Biochemist: Which surface of the target, a CsgH-like domain-containing protein from an unclassified Methylobacterium, does this 63-residue minibinder cover?

The target sequence is: MPTIDLPAAGPATCIVVESRSLDGARIAVRITTSEALSGRYSLQVRKSDAAGSAVMEQAGGFATGAGETRGFGQVLVSVAPAGELVLDARIAFNGTTVRCGHQRTDSL

The starting binder is: NEDYQFEEMTMRIRKANGDEYYVRVEFDPKTGLYDIWVLDNYGTVTYKRAKSQEEVLRYVNSL

The predicted pose of the binder on its target:
Amino acid sequence: MPTIDLPAAGPATCIVVESRSLDGARIAVRITTSEALSGRYSLQVRKSDAAGSAVMEQAGGFATGAGETRGFGQVLVSVAPAGELVLDARIAFNGTTVRCGHQRTDSL
Amino acid sequence: NEDYQFEEMTMRIRKANGDEYYVRVEFDPKTGLYDIWVLDNYGTVTYKRAKSQEEVLRYVNSL
């Protein structure tokens, strides 16, 4: 098959962005779509540190324009700098579910 | 500009001292407010309304 330059007709992609600071973390979901899409997102955050443990679950709708990246969802977590977070974010649209990737940023 | 808005949130908390909380939050589009229910390990249910996501997040993180 010859190589053809096709438009990027991809599924939606997403990342969960973890921004750590000295006393906590901000967790958000960024969704990128090649076409205008709407659907739902879900976010689970599990934390464990010396102060205890918690499981947070958040969900809502998303909508994006073609080629757009937008942020959806926000969780603020009180967690020690060395504390562990387990993140699971997903988006669902048109009968499809996509698991989000993960990006962490630290501020010290 | 990005507006982070959720429709629902749950939270299960277990503190080192043994206290436990279950939190449910739902956005009510008719009122534009967030309904918050907190159940503790003594069976007490606390109900609160918040005007914004920031108020919700501040409250649940104070538990």
């Amino acid at each position: 098959m010859p190589t053809i330059d096709l438009p990027a007709a991809g599924p939606a992609t997403c990342i969960v962005v973890e921004s750590r600071s000295l006393d906590g973390a901000r967790i958000a979901v960024r969704i990128t779509t090649s076409e205008a899409l709407s659907g739902r997102y879900s976010l689970q955050v599990r934390k464990s540190d010396a102060a205890g443990s918690a499981v947070m679950e958040q969900a809502g709708g998303f909508a994006t324009g073609a080629g757009e990246t937008r942020g959806f969802g926000q969780v603020l977590v009180s967690v020690a700098p060395a504390g562990e977070l387990v993140l699971d974010a997903r988006i669902a649209f048109n009968g499809t579910t996509v698991r989000c990737g993960h990006q962490r940023t630290d501020s010290l | 500009n990005e507006d982070y808005q959720f429709e629902e949130m749950t939270m299960r908390i277990r503190k080192a001292n043994g206290d436990e909380y279950y939190v449910r939050v739902e956005f009510d589009p008719k009122t534009g407010l967030y309904d918050i229910w907190v159940l503790d390990n003594y069976g007490t249910v606390t109900y609160k309304r918040a005007k914004s996501q920031e108020e919700v997040l501040r409250y649940v993180n104070s538990l």

Structural biologist: Mostly β-strands. The binder's first strand pairs with the target's backbone at S53, V55, E57 and A59. Binder Y4, in the preceding loop, lies over target G71 to Q74, and the binder's helix meets target Q74 and L76. These structures and every change in binding we discuss are computed, not measured.

Biochemist: What does D to F at position 3 of the binder do?

Structural biologist: D3 is a loop residue with no lasting target contact. The variant is about level with the starting design, which remains the incumbent, our best so far. F3 rests against target A28, G71, F72 and Q74, while binder N61 moves its hydrogen bond from the backbone of target L76 to that of S78. The extra contact brings no evident predicted gain.

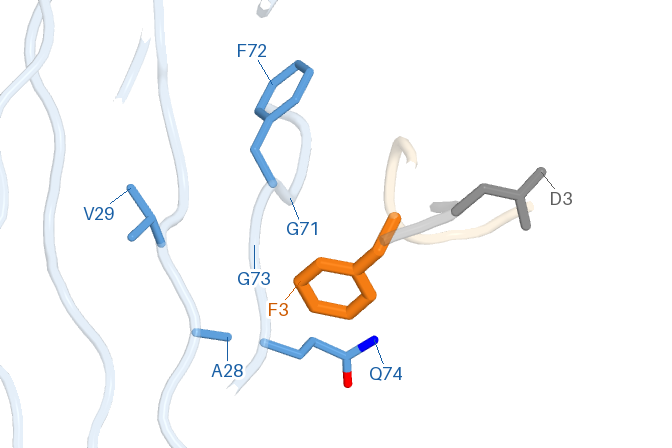
D to F at position 3, with the old side chain gray, the new one orange and target residues, including A28, F72 and Q74, blue. Throughout, dashed lines are the polar contacts of just the one model drawn; only those that persist from model to model count as bonds in the text.

Biochemist: And M to R at position 9?

Structural biologist: M9, in the pairing strand, leans on target Q58. This variant is inferior by the score. R9 keeps that contact, reaches target G73 and hydrogen-bonds to target Y41 and Q58, but the binder shifts. Its F6 leaves Q58, and its E7 loses a salt bridge to target R40 and a backbone bond to target A59. The new bonds may not repay the cost of accommodating a charge here.

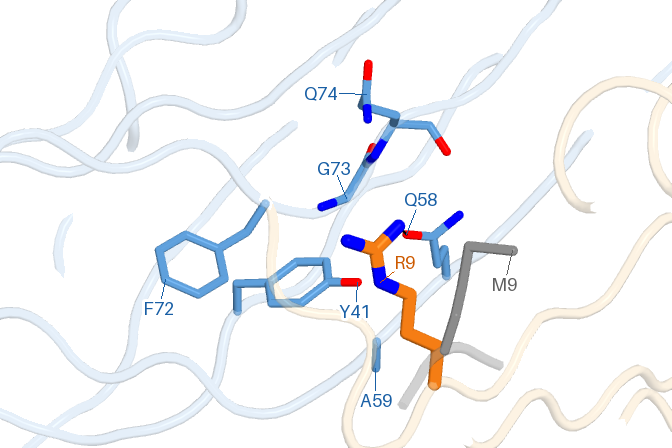
M to R at position 9 near target Y41, Q58 and G73, with the old binder overlaid on the new pose.

Biochemist: What about E to I at position 2?

Structural biologist: E2 sits in the loop without a steady hold on the target, and the prediction hardly moves. I2 finds no partner either, which probably explains why.

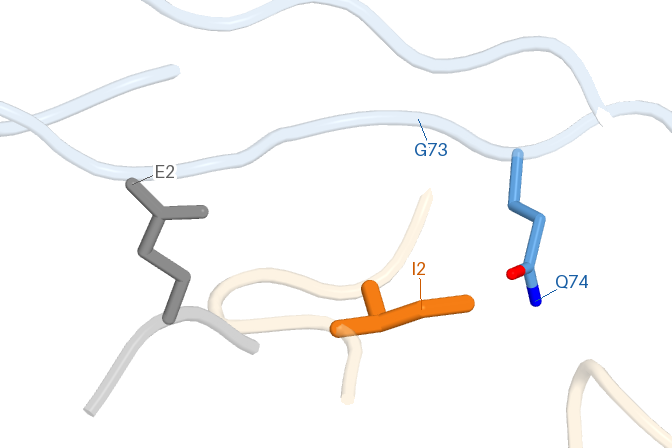
E to I at position 2 with target G73 and Q74, the old binder overlaid on the new pose.

Biochemist: How does E to I at position 8 fare?

Structural biologist: E8 pairs its backbone with target A59 and also nestles against it. The result is essentially a tie. I8 keeps the hydrogen bond without the packing, suggesting that the backbone does the main work here.

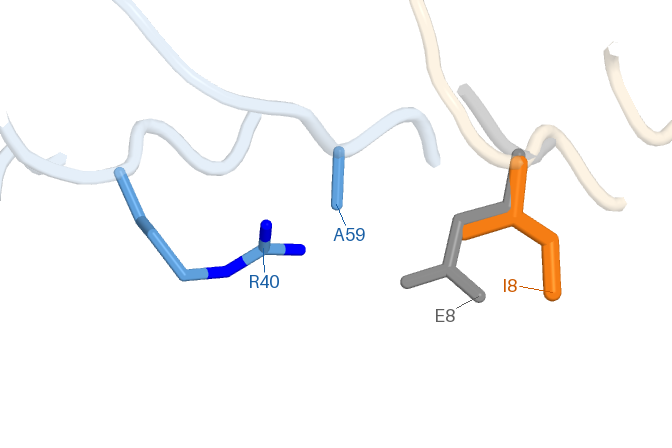
E to I at position 8 beside target R40 and A59.

Biochemist: What happens with M to T at position 9?

Structural biologist: This replaces the methionine lying against target Q58, and the score is about unchanged. T9 still touches Q58. The binder shifts, losing the same F6 and E7 contacts as with arginine, while its Q5, T10 and M11 gain contacts with target F72, A59 and Q58, respectively. Arginine has those gains too, so the rearrangement alone seems not to explain its penalty.

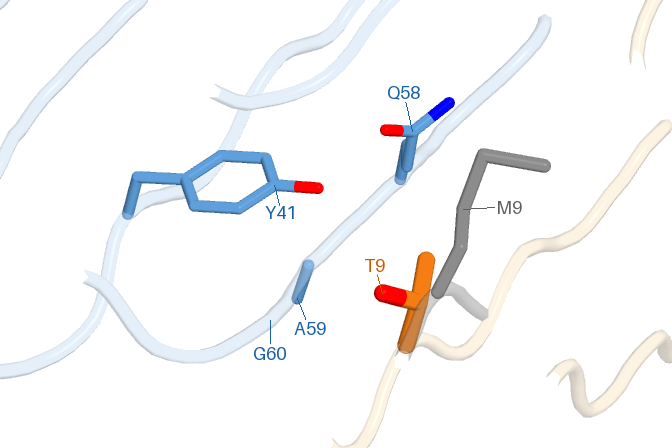
M to T at position 9 near target Y41 and Q58, with the old binder overlaid on the new pose.

Biochemist: And L to W at position 57?

Structural biologist: L57 projects from the binder's helix onto target Q74 and L76. The modelled interface deteriorates sharply. W57 touches both and adds target V75, but the binder is displaced. Its R12 and R14 now pair with target E57 and V55, and its F6 and E7 lose contacts. The bulky indole may force the strand out of its original register.

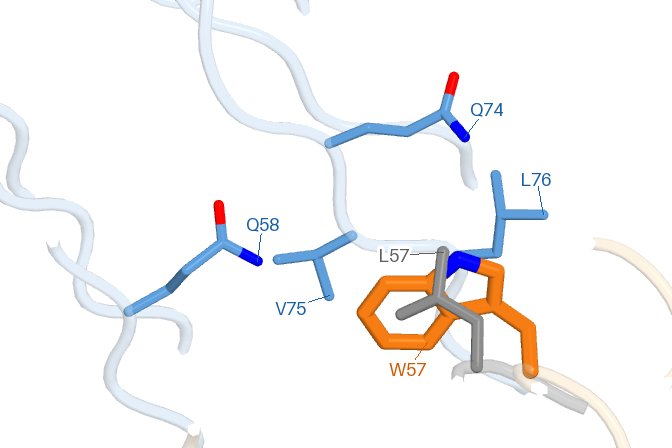
L to W at position 57 beside target Q74, V75 and L76.

Biochemist: What does E to D at position 8 give?

Structural biologist: E8 has its backbone bond and packing with target A59, and the variant comes out behind in the prediction. D8 keeps only the bond, but so does isoleucine, at no cost. Aspartate's low preference for β-strands is a plausible difference.

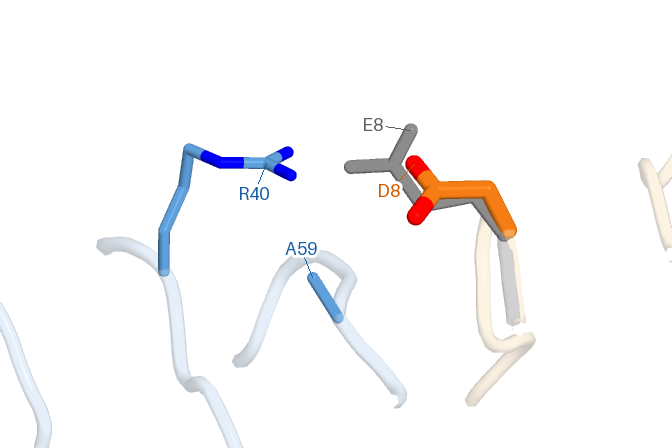
E to D at position 8 beside target R40 and A59.

Biochemist: How about Q to P at position 5?

Structural biologist: Q5 is in the loop and has no regular target partner. The variant is superior by the score and becomes the incumbent, so P5 is carried forward. Proline has no steady contact either. Its ring restricts the backbone, and may hold the loop in a shape that suits its neighbours at the interface.

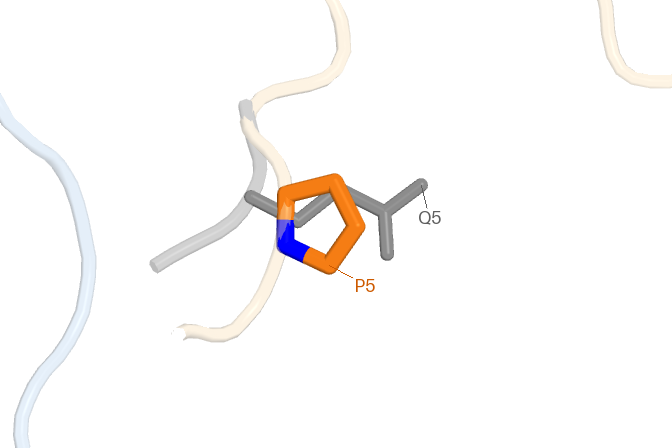
Q to P at position 5, with no target residue near enough to draw.

Biochemist: And F to H at position 6?

Structural biologist: F6, just before the strand, lies against target Q58. The variant comes out far behind in the prediction. H6 still touches Q58, so the contacts leave this unexplained. Perhaps a smaller, more polar ring covers that spot less well.

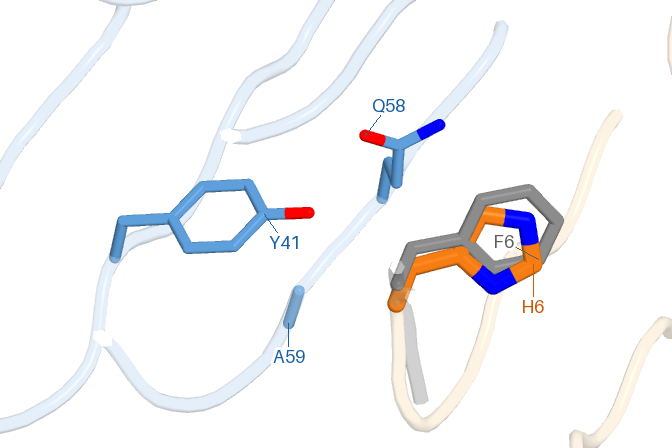
F to H at position 6 near target Y41, Q58 and A59.

Biochemist: What follows from K to H at position 30?

Structural biologist: K30 occupies a binder loop away from the target. The modelled interface is about as good as before. H30 also stays clear, and although binder Y4 loses a contact it has with target R70 in the incumbent, that appears to cost little.

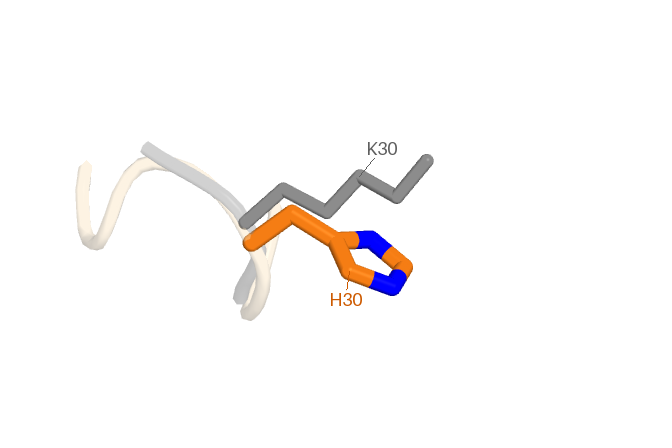
K to H at position 30, with no target residue within drawing distance.

Biochemist: What about M to L at position 9?

Structural biologist: M9 still rests on target Q58 in the incumbent. This variant is markedly inferior by the score. L9 touches target M56 as well as Q58, while binder N61 stops packing against target L76. Leucine's branched end may fit poorly where flexible methionine or small threonine is accepted, though the contacts do not establish that.

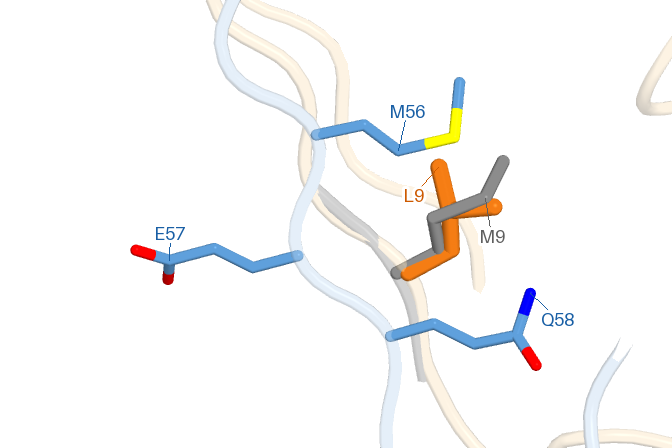
M to L at position 9 beside target M56, E57 and Q58.

Biochemist: And E to D at position 8, now with P5 present?

Structural biologist: Here E8 makes just the backbone bond to target A59. The modelled interface deteriorates again. D8 retains the bond, and binder Y4 comes away from target R70. The repeat fits the idea that aspartate suits this strand poorly.

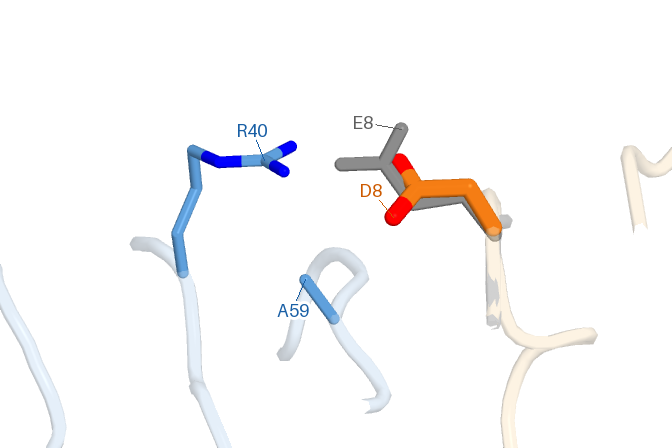
E to D at position 8 with target R40 and A59.

Biochemist: How does I to F at position 13 do?

Structural biologist: I13, in the pairing strand, only grazes target S53 and A54. The variant falls well behind in the prediction. F13 makes fuller contact with A54, which does not explain the loss. The larger ring might crowd its surroundings or strain the binder's own fold.

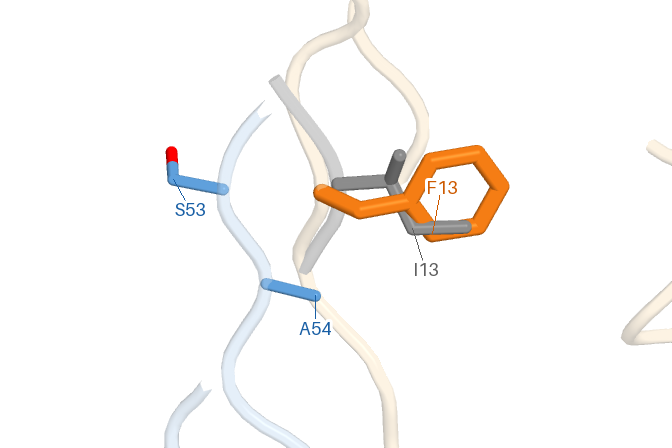
I to F at position 13 beside target S53 and A54.

Biochemist: What does R to K at position 12 do?

Structural biologist: R12 shares a backbone hydrogen bond with target V55. By the score, there is little to choose between variant and incumbent. K12 preserves both the bond and the positive charge, so it probably serves the same role.

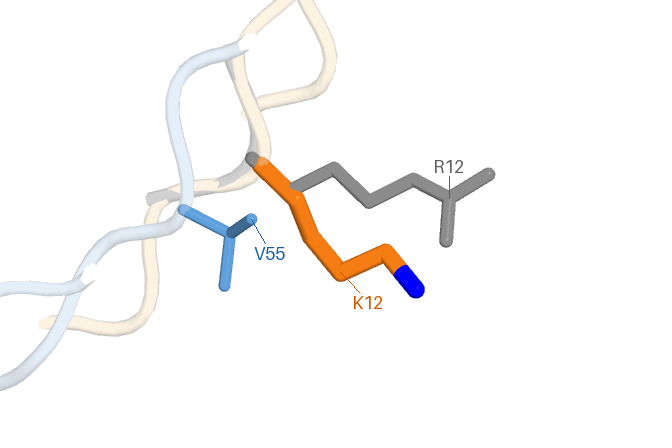
R to K at position 12 beside target V55.

Biochemist: And R to M at position 14?

Structural biologist: R14 pairs with the backbone of target S53. The prediction stays about even. M14 makes the same bond, which suggests that the charge is dispensable here.

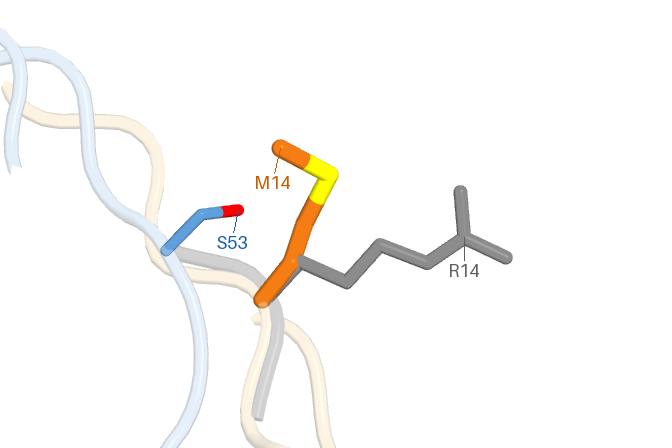
R to M at position 14 beside target S53.

Biochemist: What happens with F to E at position 6?

Structural biologist: This removes the ring lying on target Q58, and the variant is inferior by the score. E6 merely brushes target G61, and the binder repositions. Its T10 and M11 gain contacts, but its Y4 leaves target R70 and F72, and its E7 loses the salt bridge to target R40. Together with histidine, this suggests that a nonpolar ring helps seat the loop.

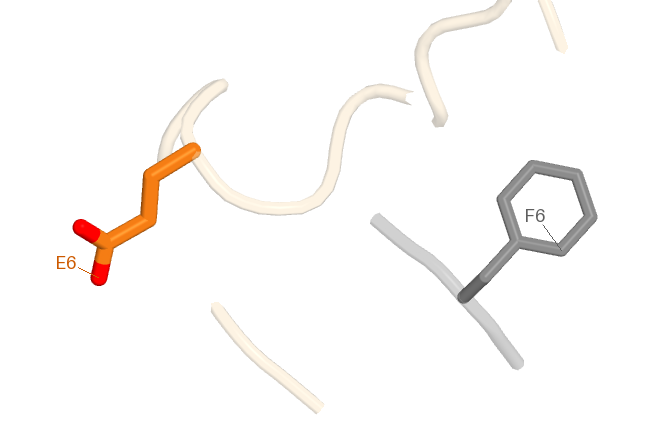
F to E at position 6, with the old binder overlaid on the new pose and no target residue close enough to draw.

Biochemist: How about E to P at position 7?

Structural biologist: E7 forms the salt bridge with target R40, hydrogen-bonds to the target backbone at A59 and G61, and lies against target G60. The modelled interface deteriorates severely. P7 is left with a glancing touch on A59. Proline has neither a charge nor a backbone NH, which likely undoes this anchor. Binder E8 takes over the bridge to R40, apparently without making up the loss.

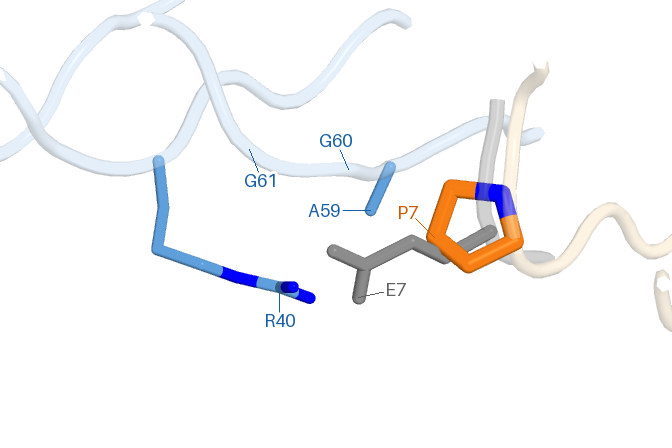
E to P at position 7 near target R40, A59, G60 and G61.

Biochemist: And L to F at position 57?

Structural biologist: L57 is the helix residue resting on target Q74 and L76. The variant comes out ahead in the prediction and becomes the incumbent. F57 keeps both contacts and adds target V75. Binder Q53 gains a hydrogen bond to target Q74, although binder N61 loses its packing against target L76. Tryptophan reaches the same residues, so phenylalanine's advantage is probably that it fills the space without displacing the strand.

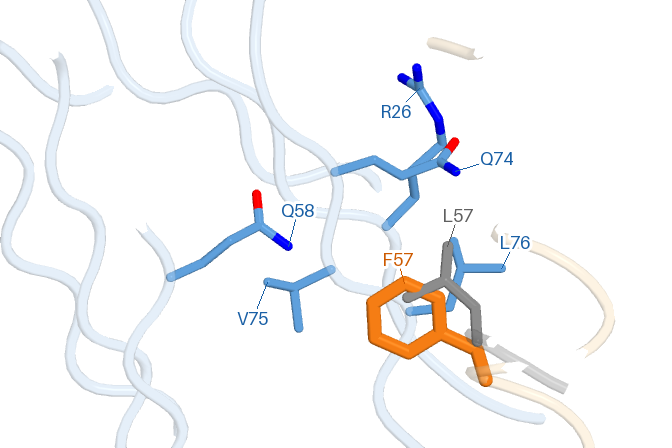
L to F at position 57 beside target Q74, V75 and L76.

Biochemist: Which design stands best overall?

Structural biologist: The one combining Q to P at position 5 with L to F at position 57. By the score, it is far superior to the start, and its interface is predicted with confidence.

Its sequence is: NEDYPFEEMTMRIRKANGDEYYVRVEFDPKTGLYDIWVLDNYGTVTYKRAKSQEEVFRYVNSL

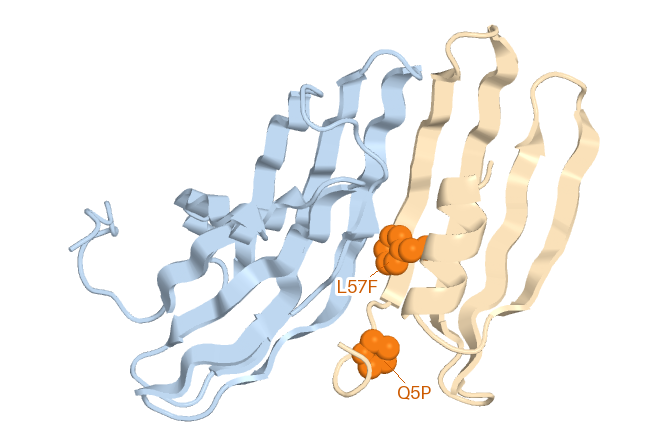
The whole final complex, with the target pale blue, the binder pale orange and the changed side chains, P5 and F57, as orange spheres.

Biochemist: So what does this target want from a binder?

Structural biologist: The predictions favor backbone pairing that runs from binder E7 to A16, along target A59 back to A51. Glutamate at position 7 anchors one end to target R40. Positions 8, 12 and 14 seem to work mainly through their backbones, and accept isoleucine, lysine and methionine, respectively. Binder F6 and M9 cover target Q58, with threonine tolerated at 9 in a shifted pose, and binder M11 lies on target M56.

Beside the strand, the predictions favor proline at position 5, next to the Y4 that meets target R70 and F72. In the helix they favor phenylalanine at 57 over target Q74 to L76, flanked by hydrogen bonds from binder Q53 and N61.

They argue against histidine or glutamate at 6, proline at 7, aspartate at 8, arginine or leucine at 9, phenylalanine at 13 and tryptophan at 57. Touching more of the target is not enough: the edits they favor leave the strand pairing and its anchor in place.